Scientist: The site on this target, a putative pre-16S rRNA nuclease from Chloroflexota, mixes greasy side chains, exposed backbone and charged residues. A binder has to cover the greasy parts without stranding polar groups away from water.

The target sequence is: MDPAGLPQGPLLALDLGNRRIGLAFGAAPGLPSVPLGFQERRSLREDVRRIVAVAKERGAMGLVVGMPYSLSGESGEQAALTRGFIKELSKHTDLPIHTVDERYTSVEAERLLREMGARPSRDKGSVDALAATLILERFWIQEGYRADDGSPGGD

The starting design, an 85-residue minibinder, is: DLKKIVDKSLKIAKEEIEKQVKEKGLDKEGIYNLVDANIISFKRFFKRKAKEAKGKEEKFIKELKKLAKGMVKEFIELAEELAAQ

Computed backbone of the complex, before any changes:
Amino acid sequence: MDPAGLPQGPLLALDLGNRRIGLAFGAAPGLPSVPLGFQERRSLREDVRRIVAVAKERGAMGLVVGMPYSLSGESGEQAALTRGFIKELSKHTDLPIHTVDERYTSVEAERLLREMGARPSRDKGSVDALAATLILERFWIQEGYRADDGSPGGD
Amino acid sequence: DLKKIVDKSLKIAKEEIEKQVKEKGLDKEGIYNLVDANIISFKRFFKRKAKEAKGKEEKFIKELKKLAKGMVKEFIELAEELAAQ
């Protein structure tokens, strides 16, 4: 990664849940995000090890983790768990780890799948993976990344 | 160019769908749900491009619509192929 410039390479996004971790891959900013499915939670160390392996396999240049920020502060426990997960990640990789406000991404993913006639209650892995794509989209918007052919959002 | 971006992204997504179906042994419902997640993600991309193109050439909007229809067709064909196995 060039410290003088914005990262233009692949990112791996994580939607952390109690039972599952949703994964999504973005080859470059502004391209369609690719849901990679989910991993079932086992132990903190095992979960992190497997995510680092996926990042290496995909050539990821950074990780994006959904952070459950709350304006009311009610998600403080989940934010603390997420920070602990990020701390463990940093022990196993030198990749930059970014965070994004992920409030309601799972609810939005469920709604989107339902609009297409899917049954998200029966395939929670697809919900988690789609939620991870929403996290990645928010990151690109939040950081103002440019796609190779995208404009800076002129008007 | 937009077509090249879409074609590259489709190739990556289709290869990932095939990998997940094989590795997890997804049944027909799982296959269609995974494909639907990809269609939704790509539709969100096309919605963003259409919004950016507001007031742009009619030819560009027509190309966006053509690529979006082709994308859905490719994903549905893949789902049908995988579900038939």

How do they meet?

Colleague: All the structures and outcomes here are computed rather than measured, so real binding may differ. The binder's first helix runs along target residues L31 to F38 and forms salt bridges with target E57 and R58. Its second helix shares that stretch and reaches target L112, M116, L130 and E137.

Scientist: In the first round, is E29W+N33I+F42I+R44H a gain or a loss for binding, in your view?

Colleague: A large predicted loss, so the starting design stays. All four substitutions sit in the second helix. H44 keeps only a hydrogen bond to target E137, where arginine makes a salt bridge, and I42 replaces an aromatic ring against target P32. W29 and I33 still meet target R122 and D123, respectively. Losing the charge pair may matter, but no single substitution can be blamed.

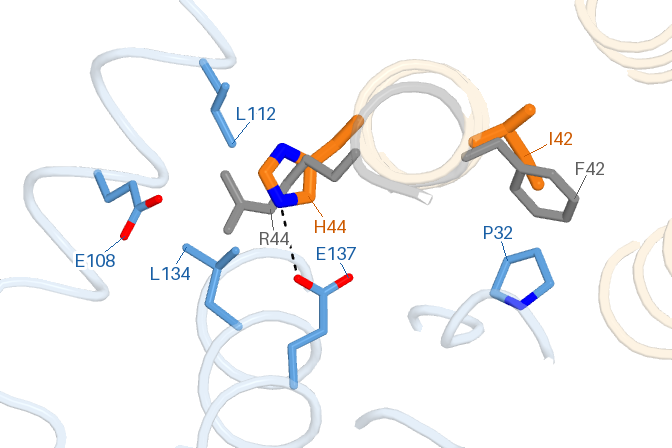
R44H and F42I, with old side chains in gray, new ones in orange, and target residues including P32, L134 and E137 in blue. These views use one predicted model apiece and draw its polar contacts as dashes; only those that persist from model to model count as bonds in the text.

Scientist: Say whether F42Y hurts or helps binding.

Colleague: It hurts in the prediction and is dropped. Either ring rests on target P32, while binder R44 loses its packing against target E137. The added hydroxyl may be awkward in a nonpolar spot, though the contacts don't establish that.

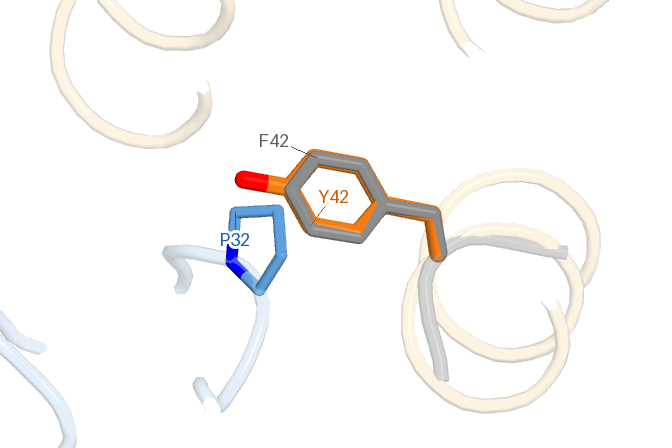
F42Y beside target P32.

Scientist: Does A13Y+K24I+D36V+I40V improve binding, or is it a liability?

Colleague: Neither; it's modelled as about neutral and isn't kept. In the first helix, Y13 spreads across target P32 to P35 and hydrogen-bonds to that backbone, but I24 gives up lysine's bond to the backbone of target F38. In the second, V36 settles against target M116 and A118, while the shorter V40 loses target L113. Gains and losses may cancel.

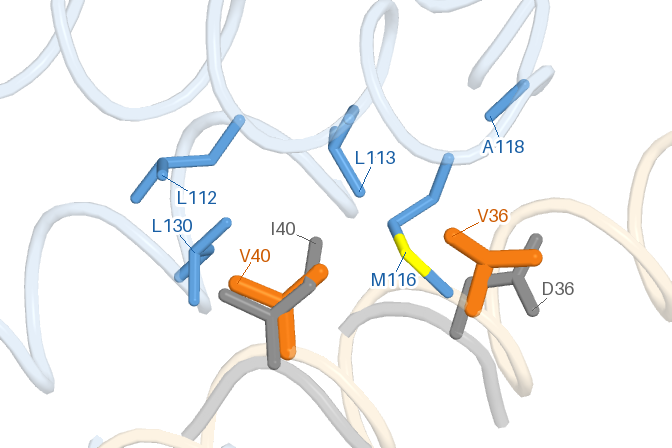
I40V and D36V among target L112, L113, M116, A118 and L130.

Scientist: Quick check on I5L+E29L+S41N+F45I: gain, loss, or wash?

Colleague: A large computed loss, and the set is discarded. In the starting design, I5 and F45 cover target L31, E29 lies against target R122, and S41 bonds to the backbone of target S33. The variant can't be placed reliably on the target, so there are no new contacts to interpret.

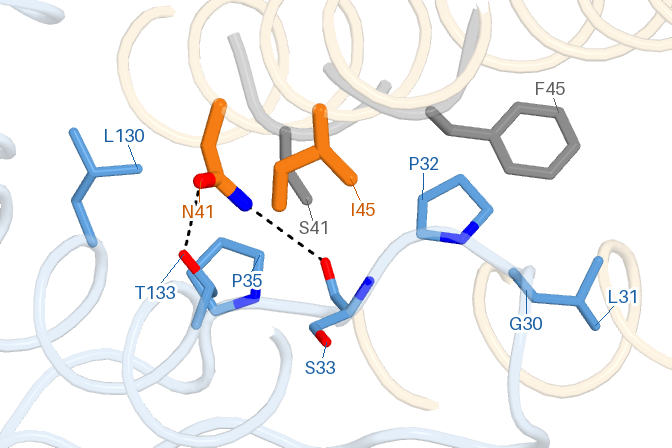
S41N and F45I with target G30, L31, P32, S33 and P35.

Scientist: Would I be glad or sorry to order D36Y?

Colleague: Glad, as predicted binding improves, making this the best design so far. The aspartate in the second helix only grazes the target, whereas tyrosine lies against target M116 and A118. A broad ring plausibly suits that nonpolar patch better than a carboxylate, which is costly to take out of water.

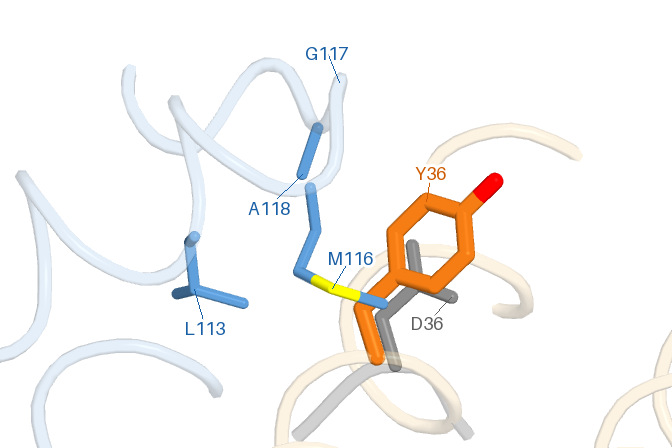
D36Y near target L113, M116 and A118.

Scientist: Do you read E16F as a gain or a loss?

Colleague: Seemingly a wash in the prediction, so we stay with D36Y alone. This first-helix position keeps touching target L36, but exchanges a salt bridge with target R58 for ring packing against it. Binder Q20 and K24 pick up polar contacts, which may help balance the trade.

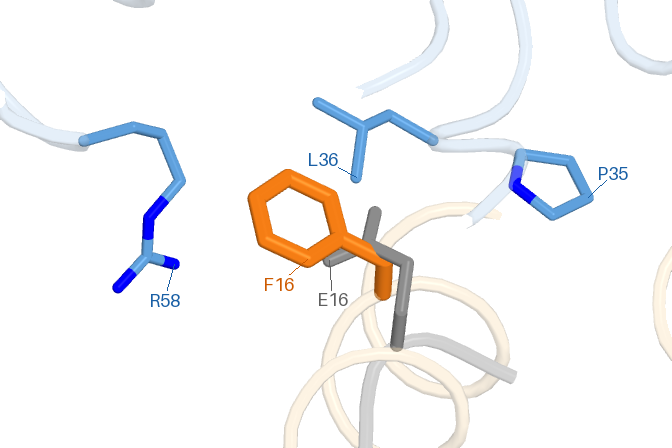
E16F beside target P35, L36 and R58.

Scientist: Tell me whether N38T helps or hurts.

Colleague: Neither, by the model, and it isn't carried forward. Threonine sits against target P35 just as asparagine does from this second-helix position. Binder Q20 and K24 gain hydrogen bonds to the target backbone, without evident benefit.

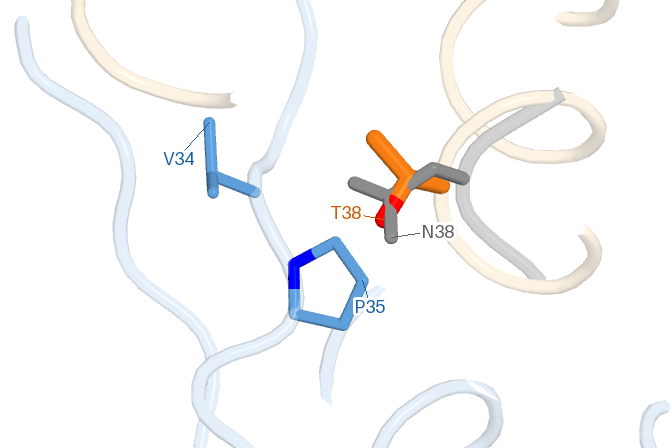
N38T beside target V34 and P35.

Scientist: Is N38H an improvement or a liability?

Colleague: It improves predicted binding, so D36Y+N38H is the best design so far. Histidine keeps the contact with target P35 and adds a hydrogen bond to its backbone. That bond may outweigh the packing lost by binder I5 and A13.

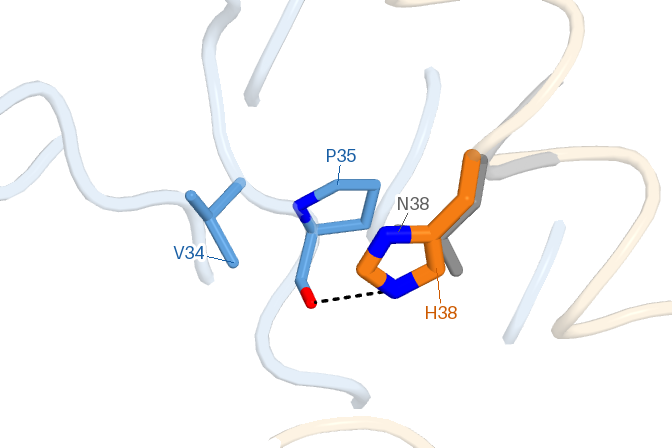
N38H beside target V34 and P35.

Scientist: Now E16F on this background: gain, loss, or wash?

Colleague: A large predicted loss, so E16 stays. The ring again replaces the salt bridge to target R58, but here the position also loses target V34. Binder Q20 loses both its bond to the backbone of target P35 and its contact with target L36. The same substitution apparently costs more with different neighbours.

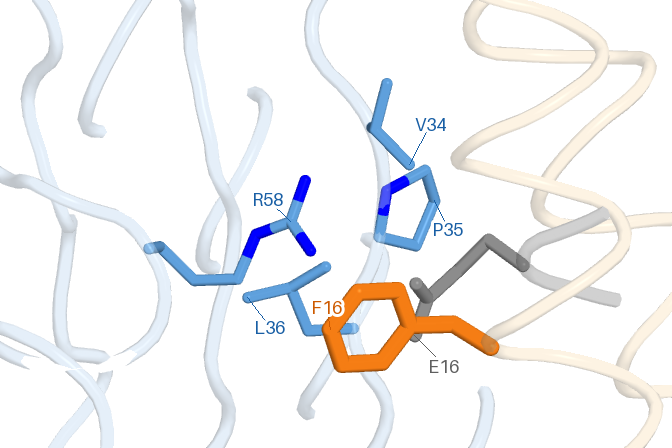
E16F among target V34, P35, L36 and R58.

Scientist: Would I welcome or regret H38S, binding-wise?

Colleague: Probably regret it; computed binding gets worse, and H38 stays. Serine still touches target P35, but both it and binder Q20 now lack a hydrogen bond to that residue's backbone. Packing gained by binder I5, A13 and S41 seems not to compensate.

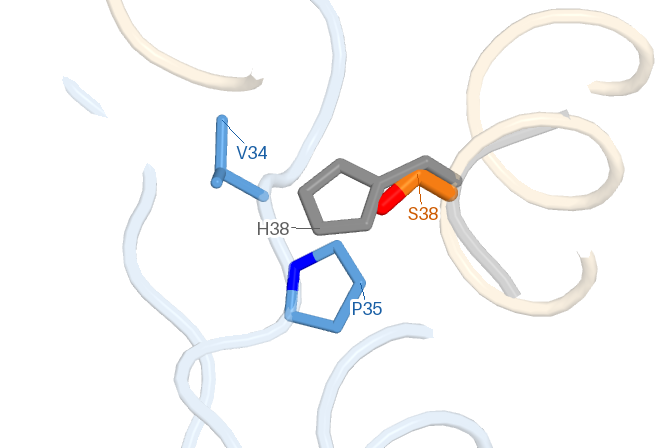
H38S beside target V34 and P35.

Scientist: In your view, is I12E a gain or a loss?

Colleague: Seemingly neither, as modelled, and it isn't kept. In the first helix, isoleucine only brushes target V34, and glutamate finds no lasting partner, so there is probably little at stake.

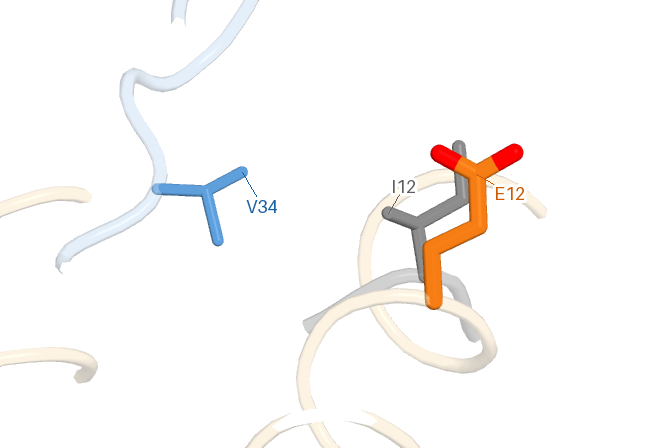
I12E near target V34.

Scientist: Say whether E16F+K24H+H38N+S41A hurts or helps.

Colleague: It helps predicted binding and, with D36Y retained, becomes the best design so far. F16 rests on target L36 and R58. H24 keeps lysine's hydrogen bond to the backbone of target F38 and also packs against that residue. N38 and A41 both touch target P35, giving up the backbone bonds that histidine and serine make.

Meanwhile, binder Q20 moves its backbone bond from target P35 to target F38. That rearrangement may accommodate F16, but the four substitutions arrive together and none can take the credit alone.

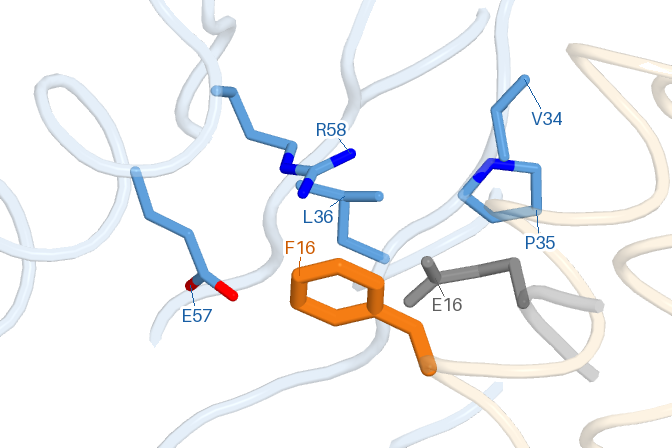
E16F with target residues including L36, E57 and R58.

Scientist: Does N38D improve binding or weaken it?

Colleague: Neither; it's expected to be about neutral, and N38 stays. The similarly sized aspartate still touches target P35, and binder A41 adds a contact with target T133. The charge appears to be tolerated.

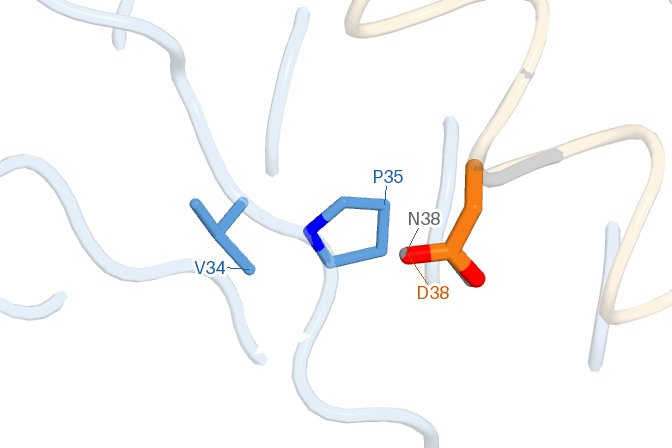
N38D beside target V34 and P35.

Scientist: Quick check on L34R: gain, loss, or wash?

Colleague: A predicted loss, so L34 stays in the second helix. Leucine hardly reaches target S126, while arginine packs there and forms a salt bridge with target D123. However, binder Q20 and H24 both lose their bonds to the backbone of target F38, and binder E23 loses its salt bridge with target R50. The new pair seems to cost more elsewhere than it earns.

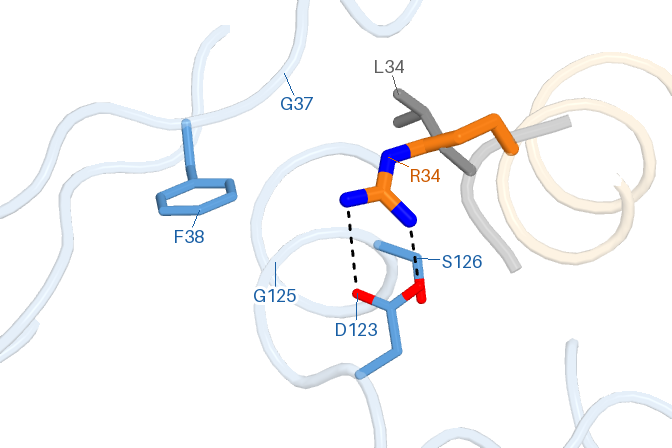
L34R among target G37, F38, D123 and S126.

Scientist: Would ordering I12R leave me pleased or sorry?

Colleague: Probably sorry; modelled binding gets worse, so I12 stays. In this design isoleucine rests on target F25. Arginine keeps that contact but brings a positive charge close to target R58, and repulsion is a likely cause.

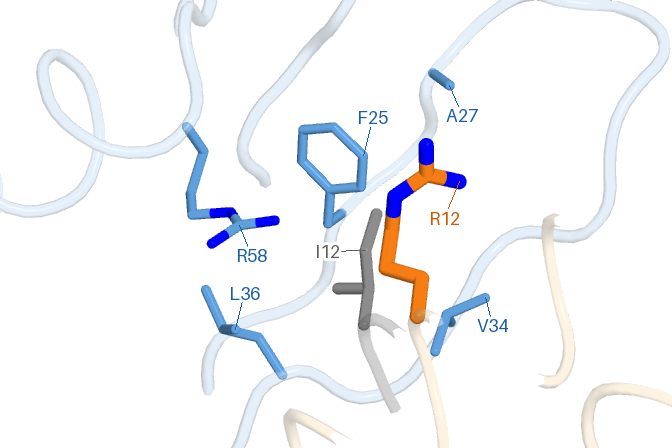
I12R near target F25, V34 and R58.

Scientist: Is L26S a gain or a loss, as you see it?

Colleague: A large loss in the prediction, and it's dropped. This binder loop leucine only skims target D123, and serine has no stable target contact. Binder Q20 also loses its bond to target F38. Leucine might support the loop that positions the helices, but its direct contacts don't explain so large an effect.

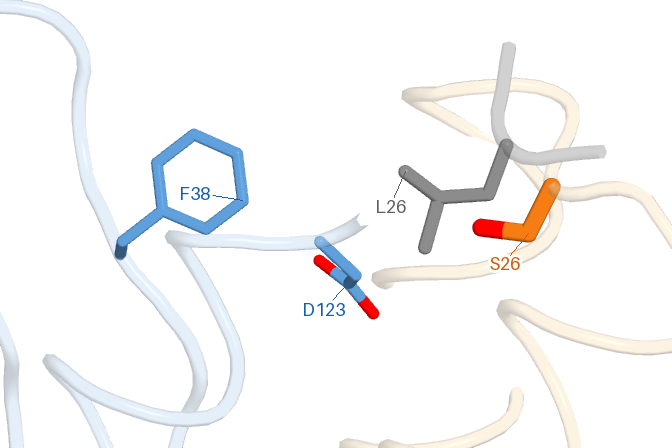
L26S near target F38 and D123.

Scientist: Which design comes out best overall?

Colleague: The one carrying E16F+K24H+D36Y+S41A, which is predicted to bind far better than the start, with a confidently modelled interface.

Its sequence is: DLKKIVDKSLKIAKEFIEKQVKEHGLDKEGIYNLVYANIIAFKRFFKRKAKEAKGKEEKFIKELKKLAKGMVKEFIELAEELAAQ

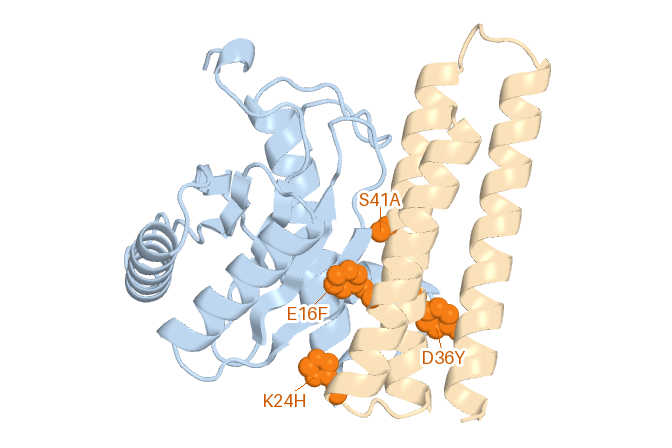
The whole final complex, with the target in pale blue, the binder in pale orange and side chains that differ from the start as orange spheres.

Scientist: What does this target want from a binder?

Colleague: The predictions favor nonpolar cover for the patch around target M116, supplied by binder Y36, I39 and I40. The tyrosine has the clearest support, since it helps as a lone substitution. Binder F42 and F45 cover target P32, while binder R44 and R48 pair with target E137.

Along the target's strand, they favor binder Q20 and H24 hydrogen-bonding to the backbone of target F38, with a small A41 against target P35. F16 belongs with that combination, being neutral or very costly when introduced alone. Binder position 38 accepts several polar residues, with histidine preferred alongside E16, K24 and S41.

They disfavor tyrosine at binder position 42, arginine at 12 or 34, and serine in place of the loop's L26. A new contact needs weighing against whatever it displaces elsewhere in the interface.